Client: The target is a metallo-beta-lactamase domain-containing protein, and the site mixes greasy side chains with charged groups and loop backbone. How can a nanobody cover the former without stranding polar partners away from water?

Target: MRLTQEGQLLQLTWLPRLFPVNCYLVEEKEGLTLIDAAMSFSVQGILDTAAKLNKPINRIILTHAHGDHVGALDELKQRLPSAQVYISERDAALLRGDRSLREGEPQTPIKGSVPTKITTVPDILLQEGDAVGSLTAIATPGHTPGSMSFLDERTGALIAGDALQTFRRTAVAGTVVPFFPFPAMATWNKASALESAVKLLKLSPKVLAVGHGNLLHAPIEHMKYAVEQAEQLQKKAGN

Starting nanobody: QVQLQESGGGLVQPGGSLRLSCAASGTTFGDFFIGWYRQAPGKERELVASIVFGILKYYAESVEGRFTISRDNVKNTLYLQMNSLKPEDTAMYYCRDEEIESWGQGTQVTVSS

This is the structural model for those sequences.
Amino acid sequence: MRLTQEGQLLQLTWLPRLFPVNCYLVEEKEGLTLIDAAMSFSVQGILDTAAKLNKPINRIILTHAHGDHVGALDELKQRLPSAQVYISERDAALLRGDRSLREGEPQTPIKGSVPTKITTVPDILLQEGDAVGSLTAIATPGHTPGSMSFLDERTGALIAGDALQTFRRTAVAGTVVPFFPFPAMATWNKASALESAVKLLKLSPKVLAVGHGNLLHAPIEHMKYAVEQAEQLQKKAGN
Amino acid sequence: QVQLQESGGGLVQPGGSLRLSCAASGTTFGDFFIGWYRQAPGKERELVASIVFGILKYYAESVEGRFTISRDNVKNTLYLQMNSLKPEDTAMYYCRDEEIESWGQGTQVTVSS
């Protein structure tokens, strides 16, 4: 496990050289907010890190319901029974193993590893604009239908889950990156992902924190490049 | 009921080799994340090796270059080839598919002079 700190944001990374899987601890005044739960083997690393920060994890937020973001969830909830669990209403369906599409959304198939045995029931179903401590929830559908991003209003840190990735290079969900194609292959809808990335770019974040890859400080030019590449590739596919 | 059955452990001298096997019954191994874990007495269970998305292979630093993970999709079996064994490799070894979510009884590996 690798630790990378940017102010009050701490990135926890497993498998950093081949398949970087991130979760985050956001330090608040009286506790920690965990964002994503990584893999089933991530439980002890998360708990040990929280102990070093000498604050309780009182919130667990899920950006989306893929297996590499919820793997430690059930065990963490058992060890932290008072921690409140947050996910979008739409991805709460995926968390229950419901891969069905809804009327009114793009009818492309849901991809990636959707869990089938998670027993934790979310305490709070997030909507656009909801506040969670210092974080503002932002709907960013594309990688999954109910993917969420979170802006820390104190710092301008944007925790985008898999709306973008930064391993090998910065890319919008659904854009294939040489030597790391897996987030693109797990993306539900490329057009929705591009629209969400444009939305995130307009927030002018000071830090970009993603599910796969390193933290980016001052990420605007990297995000602009990623958006432009996705626009060009999707325009060529449409022509 | 889904079951994982580990086998191939035993007592071996330092520098020796073992091949562990893990058979799944009631389901098939997926492609998401499949791994070997070990637990030494008084320690937490740790990831030793994994296959991610069916093609990416990961090894813990302590075993890199000595252990090889592989799978046989026809036999629905996961393998761990363990070479140049050290006393520090003494542990109970478990296989796991992150989508199956169950643990077997494991197979004991003991490396002693």
């Amino acid at each position: 496990m690798r630790l990378t700190q940017e102010g009050q944001l701490l990135q926890l990374t497993w498998l950093p050289r081949l398949f970087p899987v991130n979760c985050y601890l956001v330090e608040e005044k009286e506790g920690l907010t965990l964002i994503d739960a990584a893999m089933s083997f991530s439980v002890q690393g998360i708990l040990d890190t929280a102990a070093k920060l000498n604050k309780p994890i009182n919130r667990i937020i899920l950006t989306h319901a893929h297996g590499d973001h919820v793997g430690a969830l059930d065990e963490l909830k058992q060890r932290l029974p008072s921690a409140q669990v947050y996910i979008s209403e739409r991805d709460a369906a995926l968390l229950r193993g419901d891969r069905s599409l809804r009327e009114g959304e793009p009818q492309t198939p849901i991809k990636g590893s959707v869990p089938t045995k998670i027993t934790t029931v979310p305490d709070i179903l997030l909507q656009e604009g909801d506040a969670v401590g210092s974080l503002t929830a932002i709907a960013t559908p594309g990688h999954t239908p109910g993917s969420m991003s979170f802006l820390d209003e104190r710092t301008g840190a944007l925790i985008a889950g898999d709306a973008l990735q930064t391993f090998r290079r910065t890319a919008v969900a659904g854009t294939v990156v040489p030597f790391f194609p897996f987030p693109a292959m797990a993306t539900w809808n490329k057009a929705s992902a591009l629209e969400s990335a444009v939305k995130l770019l307009k927030l002018s974040p000071k830090v970009l924190a993603v599910g796969h890859g390193n933290l980016l400080h001052a990420p605007i030019e990297h995000m602009k490049y990623a958006v432009e590449q996705a626009e060009q590739l999707q325009k060529k596919a449409g022509n | 009921q889904v079951q994982l059955q580990e086998s191939g452990g035993g007592l071996v001298q330092p520098g020796g080799s073992l091949r562990l096997s893990c058979a799944a019954s009631g389901t098939t191994f997926g492609d998401f994340f499949i791994g070997w874990y070990r637990q030494a007495p008084g320690k937490e269970r740790e990831l030793v090796a994994s296959i991610v998305f069916g093609i990416l292979k990961y090894y813990a630093e302590s075993v890199e270059g000595r252990f090889t993970i592989s799978r046989d999709n026809v036999k629905n079996t996961l393998y761990l080839q363990m070479n140049s064994l050290k006393p520090e490799d003494t542990a109970m070894y478990y296989c796991r598919d992150e989508e199956i979510e169950s643990w077997g009884q494991g197979t004991q590996v003991t490396v002693s002079s």

Consultant: That is the problem each edit faces. All structures and binding effects here are computed, not measured. Numbering is sequential along each chain, with no antibody scheme. Initially, CDR1 and CDR2 mostly meet hydrophobic target residues, CDR3 supplies hydrogen bonds, and framework Tyr37 and Leu47 rest against target Phe41. Every edit is to the binder and is compared with the baseline, the best design so far.

Client: Phe53 to Val with Lys57 to Met, in CDR2: what happens to binding?

Consultant: No real effect is predicted, so the baseline stays. Valine still reaches target Phe19 and Phe182, and position 57 only grazes target Leu18 either way. A smaller hydrophobic group seems adequate at 53.

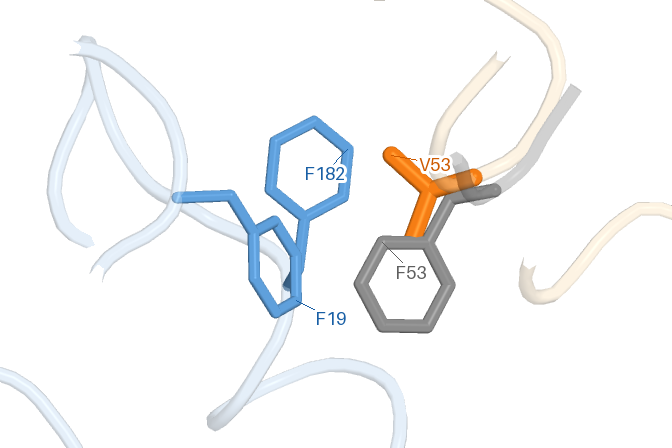
Phe53 to Val beside target Phe19 and Phe182, with the old side chain gray, the new one orange and target residues blue. In every panel, a dashed line is a polar contact in that particular model; the text counts only contacts that most of the models share.

Client: Is Tyr58 to Leu, also in CDR2, expected to keep, gain or lose binding?

Consultant: Likely to keep it. Leucine preserves the contact with target Leu15 and adds target Leu18, but without a clear benefit, so the edit is not retained.

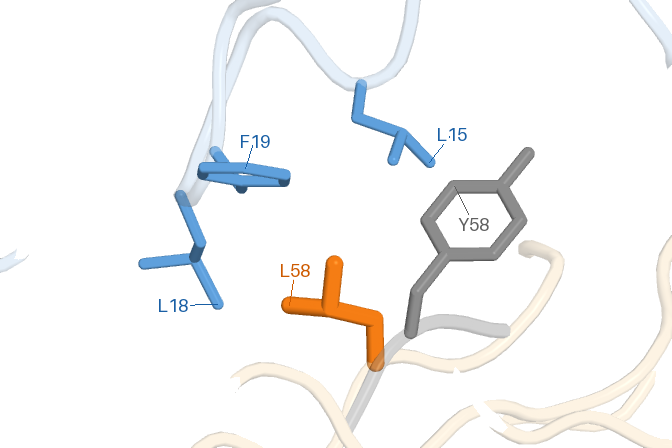
Tyr58 to Leu with target Leu15, Leu18 and Phe19.

Client: Does Phe32 to Tyr in CDR1, with Ile100 to Val in CDR3, make a stronger partner?

Consultant: No, a weaker one is predicted, with no reliable pose. Phe32 lies against target Met39, Gly67, Asp68 and Ser113, while Ile100 bonds to target Lys117 through its backbone, which valine shares. That suggests the added hydroxyl fits poorly, though the edits are not separated.

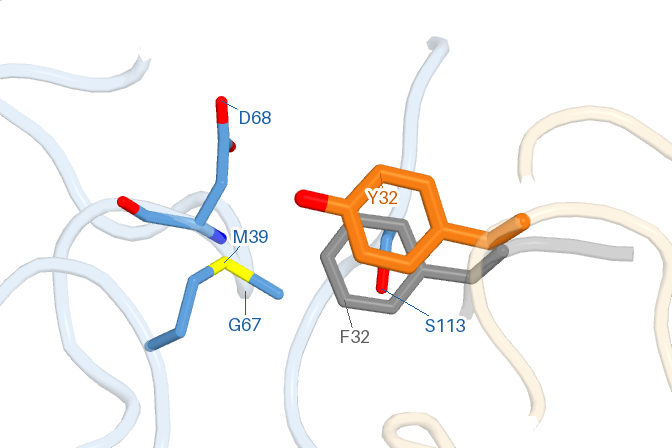
Phe32 to Tyr with target Met39, Gly67, Asp68 and Ser113.

Client: Arg96 to Glu, in CDR3, and binding?

Consultant: Predicted binding falls sharply, and the binder has no dependable placement. Arg96 only brushes target Ser40, so contacts explain little. Another negative charge may be unwelcome in a loop already carrying three glutamates.

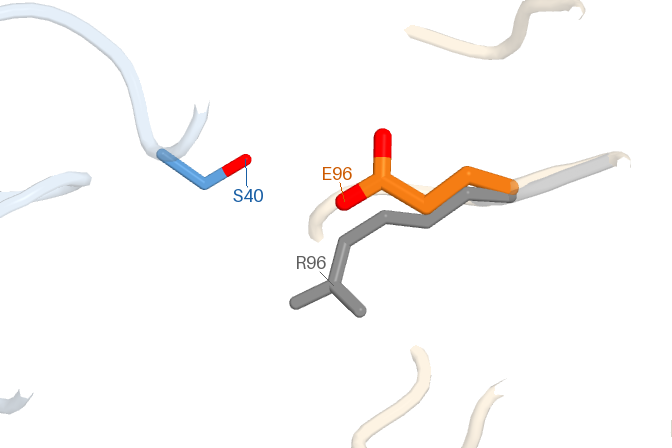
Arg96 to Glu laid onto the earlier pose, near target Ser40.

Client: What is expected from Glu99 to Asp with Glu101 to Arg, both in CDR3?

Consultant: A likely gain, making this the baseline. Asp99 keeps the hydrogen bond to target Ser113. Arg101 still lies against target Lys117 and adds a hydrogen bond to the backbone of target Gly71. Binder Glu98 gains packing and a backbone bond at target Ser40, while binder Ile100 loses its bond. Arginine's reach and donor groups may help, but the credit belongs to the pair.

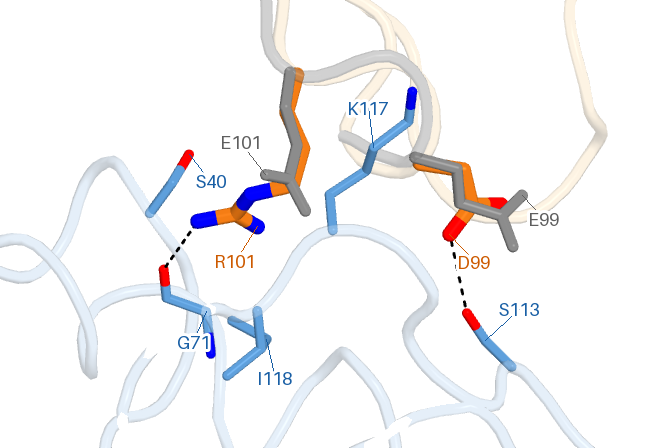
Glu101 to Arg and Glu99 to Asp with target Ser40, Gly71, Ser113 and Lys117.

Client: Would Phe53 to Tyr with Arg96 to Asn give the target a stronger partner?

Consultant: Yes, a much stronger one by prediction, and both edits carry forward. Tyr53 keeps ring packing on target Phe19 and Phe182. Arg96 bonds to target Ser40 in the outgoing baseline, whereas Asn96 has no lasting contact, so arginine is evidently dispensable. Elsewhere, binder Leu56 gains packing on target Leu18, and framework Glu64 forms a salt bridge with target Arg17. The binder may simply seat better.

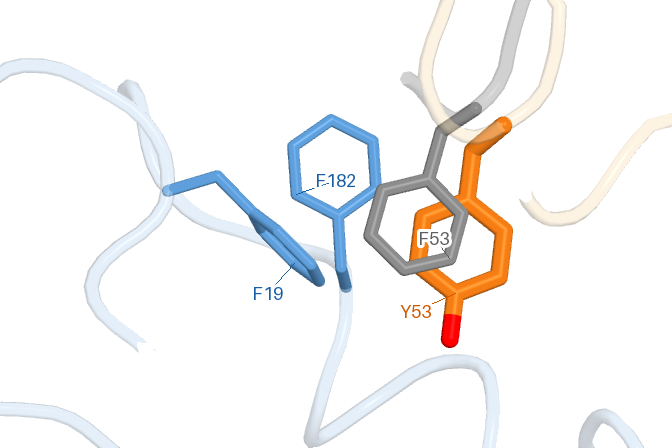
Phe53 to Tyr with target Phe19 and Phe182.

Client: Tyr53 to Phe with Asp99 to Glu: the effect on binding?

Consultant: Predicted to impair it, so neither reversal stays. Position 53 still meets target Phe19 and Phe182, and 99 still bonds to target Ser113. The contacts do not explain the loss, and either edit could be responsible.

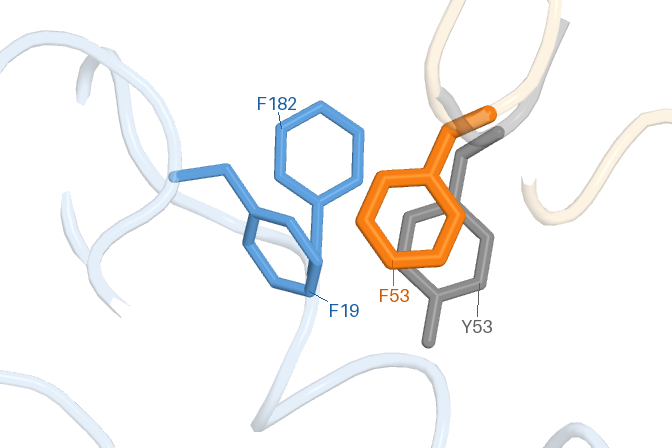
Tyr53 to Phe with target Phe19 and Phe182.

Client: Should Phe32 to Val with Phe33 to Ile, in CDR1, keep, gain or lose binding?

Consultant: A heavy loss is expected, and the pose shifts. Val32 leaves the patch around target Met39 and Asp68 for target Leu15 and Leu18. Position 33 trades target Leu15, Met39 and Phe41 for Phe19 and Phe182, and binder Leu56 loses target Leu18. The two rings together appear to hold the binder in register.

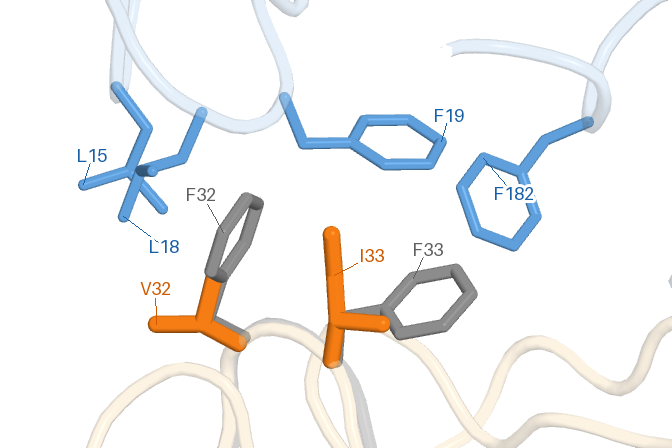
Phe32 to Val and Phe33 to Ile, the old binder laid onto the new pose, with target Leu15, Leu18, Phe19 and Phe182.

Client: Is the variant combining Phe33 to Ile with Tyr53 to Arg a stronger partner?

Consultant: No, it is modelled as far weaker, without a trustworthy pose. One ring is taken from target Leu15, Met39 and Phe41, and another gives way to a charge beside target Phe19 and Phe182. Either could disrupt hydrophobic packing.

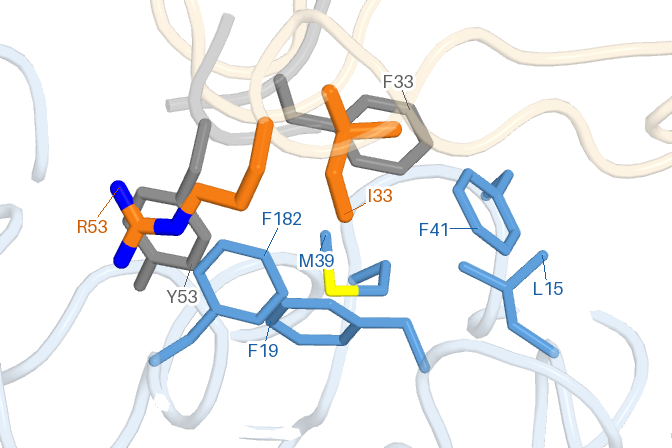
Phe33 to Ile and Tyr53 to Arg with target Leu15, Phe19, Met39, Phe41 and Phe182.

Client: What does Glu98 to Leu, in CDR3, do to binding?

Consultant: It severely impairs predicted binding, leaving the pose uncertain. Glu98 rests on target Met39 and Ser40 and hydrogen-bonds to both the side chain and backbone of that serine. Leucine offers bulk but cannot accept those bonds, which probably anchor the loop.

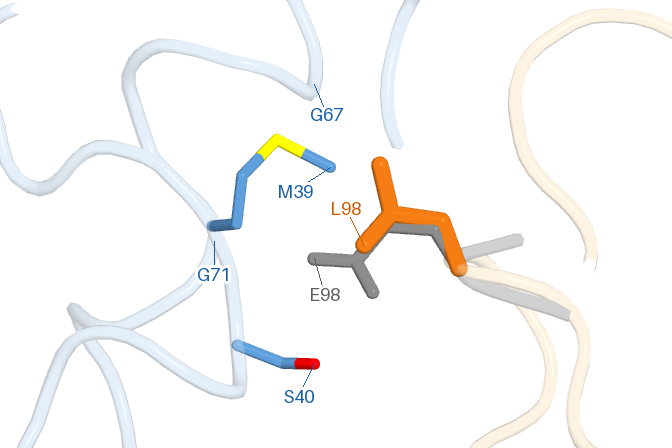
Glu98 to Leu laid onto the earlier pose, with target Met39, Ser40, Gly67 and Gly71.

Client: Which way is Tyr53 to Gly expected to move binding?

Consultant: Likely far downward. Packing on target Phe19 and Phe182 dwindles to a glancing touch on the latter. Since valine was tolerated in an earlier variant, the need seems to be for some hydrophobic bulk, aromatic or not. Glycine may also loosen the loop.

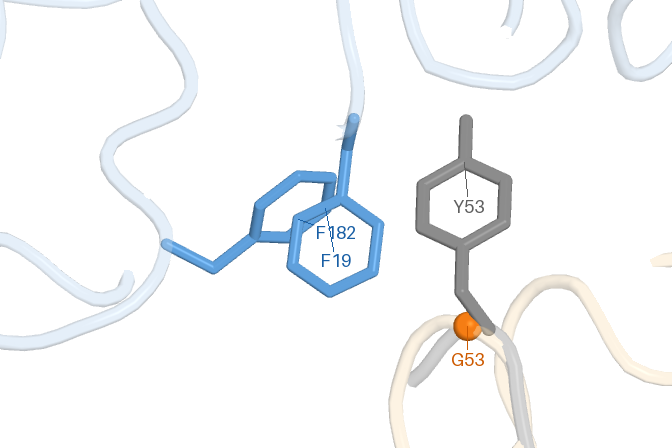
Tyr53 to Gly with target Phe19 and Phe182.

Client: Does Arg101 to Tyr make a stronger partner than the baseline?

Consultant: No, the prediction is weaker. Tyrosine settles against target Ser40, giving up arginine's packing and backbone hydrogen bond at target Gly71. This single edit supports the idea that a long, flexible donor suits that spot.

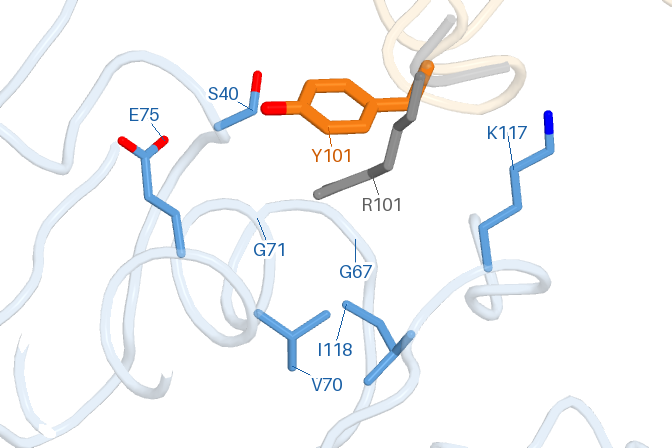
Arg101 to Tyr with target Ser40, Gly71 and Lys117 among the surrounding residues.

Client: Tyr58 to Val, and binding?

Consultant: Predicted to improve it, and Val58 joins the baseline. Tyrosine by now touches target Leu15, Arg17 and Leu18, while valine touches only Leu18, so added contact is not the explanation. A compact, beta-branched residue may suit the binder's strand or ease crowding. Leucine, neutral on the starting design, is larger and branches farther out.

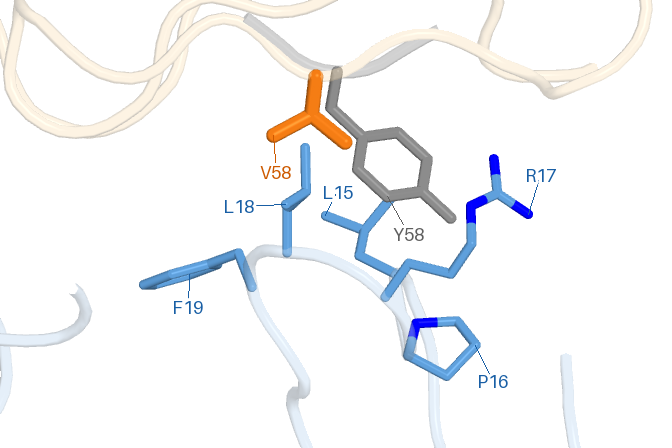
Tyr58 to Val with target Leu15, Arg17 and Leu18 and their neighbors.

Client: Is Phe33 to Arg likely to keep, gain or lose binding?

Consultant: Likely to lose a great deal, with no convincing pose. The phenyl ring sits among target Leu15, Met39 and Phe41, which offer a charged group little compensation for leaving water.

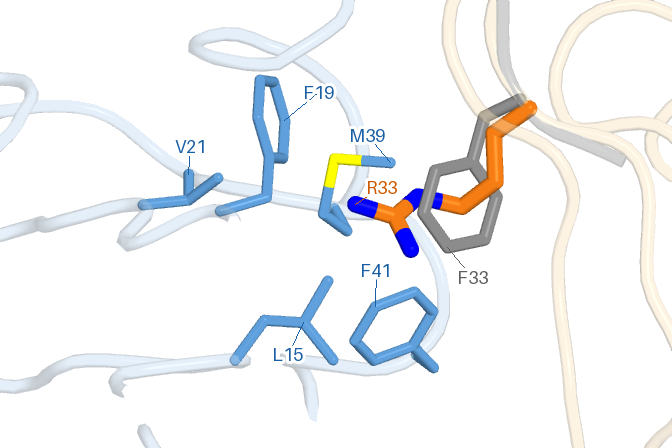
Phe33 to Arg laid onto the earlier pose, with target Leu15, Phe19, Val21, Met39 and Phe41.

Client: Would Phe33 to Leu give a stronger partner?

Consultant: No, a far weaker one is predicted. Leucine keeps target Met39 but loses Leu15 and Phe41. Hydrophobicity alone seems insufficient here, as spanning all three apparently takes a broad ring.

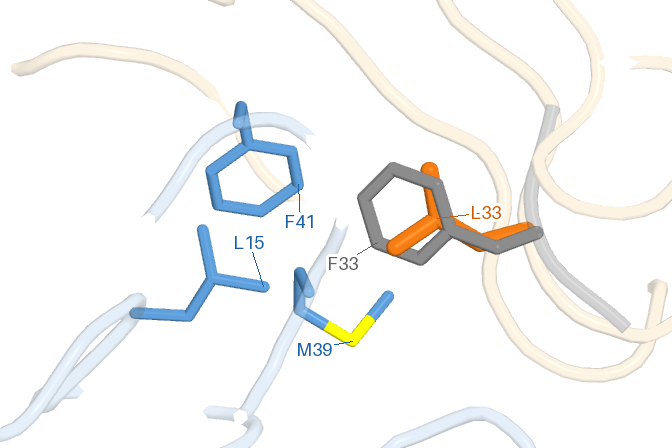
Phe33 to Leu with target Leu15, Met39 and Phe41.

Client: Phe32 to Thr: what becomes of binding?

Consultant: Computed binding drops steeply, and no reliable pose emerges. Threonine is probably too short and polar to replace the ring against target Met39, Gly67, Asp68 and Ser113. A flat, nonpolar face can suit a patch even when it includes polar residues.

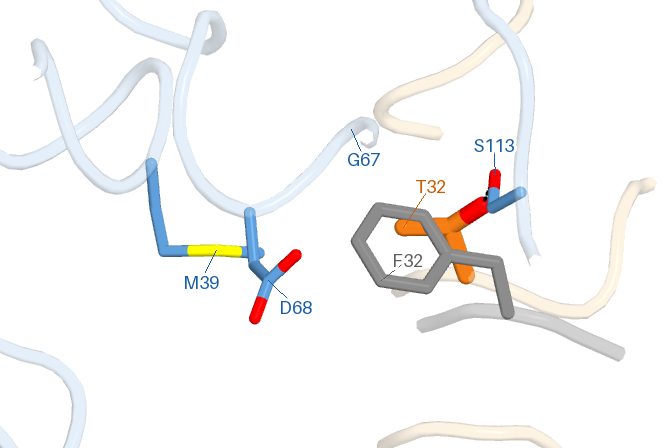
Phe32 to Thr with target Met39, Gly67, Asp68 and Ser113.

Client: What is the expectation for Val52 to Tyr, in CDR2?

Consultant: A large likely loss. Valine touches only target Phe19. Tyrosine also reaches target Leu15 and Val21, but binder Phe33 loses its contact with that leucine. The new ring seems to intrude on a neighbor's more valuable packing.

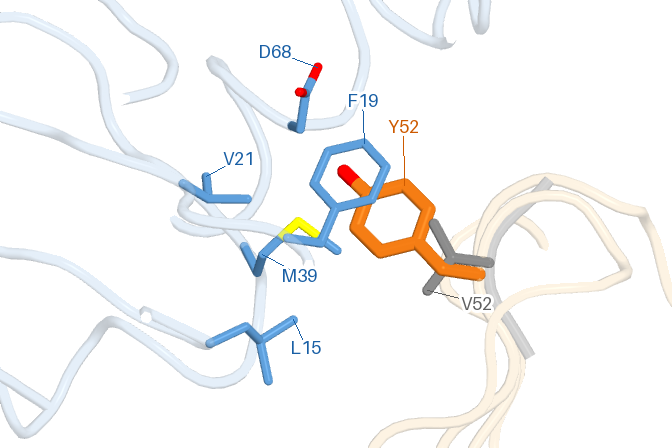
Val52 to Tyr with target Leu15, Phe19, Val21, Met39 and Asp68.

Client: Which design comes out best overall?

Consultant: The one carrying Phe53 to Tyr, Tyr58 to Val, Arg96 to Asn, Glu99 to Asp and Glu101 to Arg. It is predicted to bind far better than the start, with a confidently modelled interface.

Final nanobody: QVQLQESGGGLVQPGGSLRLSCAASGTTFGDFFIGWYRQAPGKERELVASIVYGILKVYAESVEGRFTISRDNVKNTLYLQMNSLKPEDTAMYYCNDEDIRSWGQGTQVTVSS

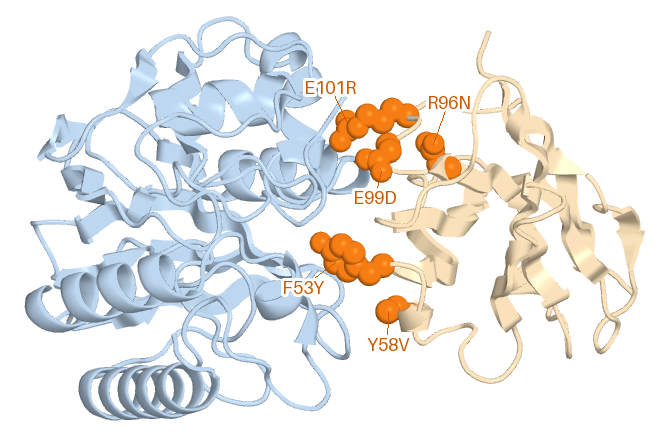
The whole final complex, target pale blue and binder pale orange, with side chains that differ from the start as orange spheres.

Client: So what does this target want from a binder?

Consultant: The predictions favor two phenylalanines in CDR1: Phe32 against target Met39 and the Gly67 loop, and Phe33 spanning target Leu15, Met39 and Phe41. In CDR2 they favor hydrophobic bulk at 53 against target Phe19 and Phe182, with tyrosine in the best design, flanked by compact valines at 52 and 58. Binder Ile55 and Leu56 extend that hydrophobic cover.

For polar contacts, they favor an acceptor, Glu98, at target Ser40 and a long donor, Arg101, at the backbone of target Gly71. The Glu64 salt bridge to target Arg17 accompanies these, though its worth is untested. Asn96 and Asp99 arrive only in paired edits and make no steady target contact in the final model, so their separate value is uncertain.

The predictions argue against shrinking either CDR1 ring, a charge at 33, glycine at 53, a large ring at 52, glutamate at 96, and trading the hydrogen bonds at 98 or 101 for packing alone.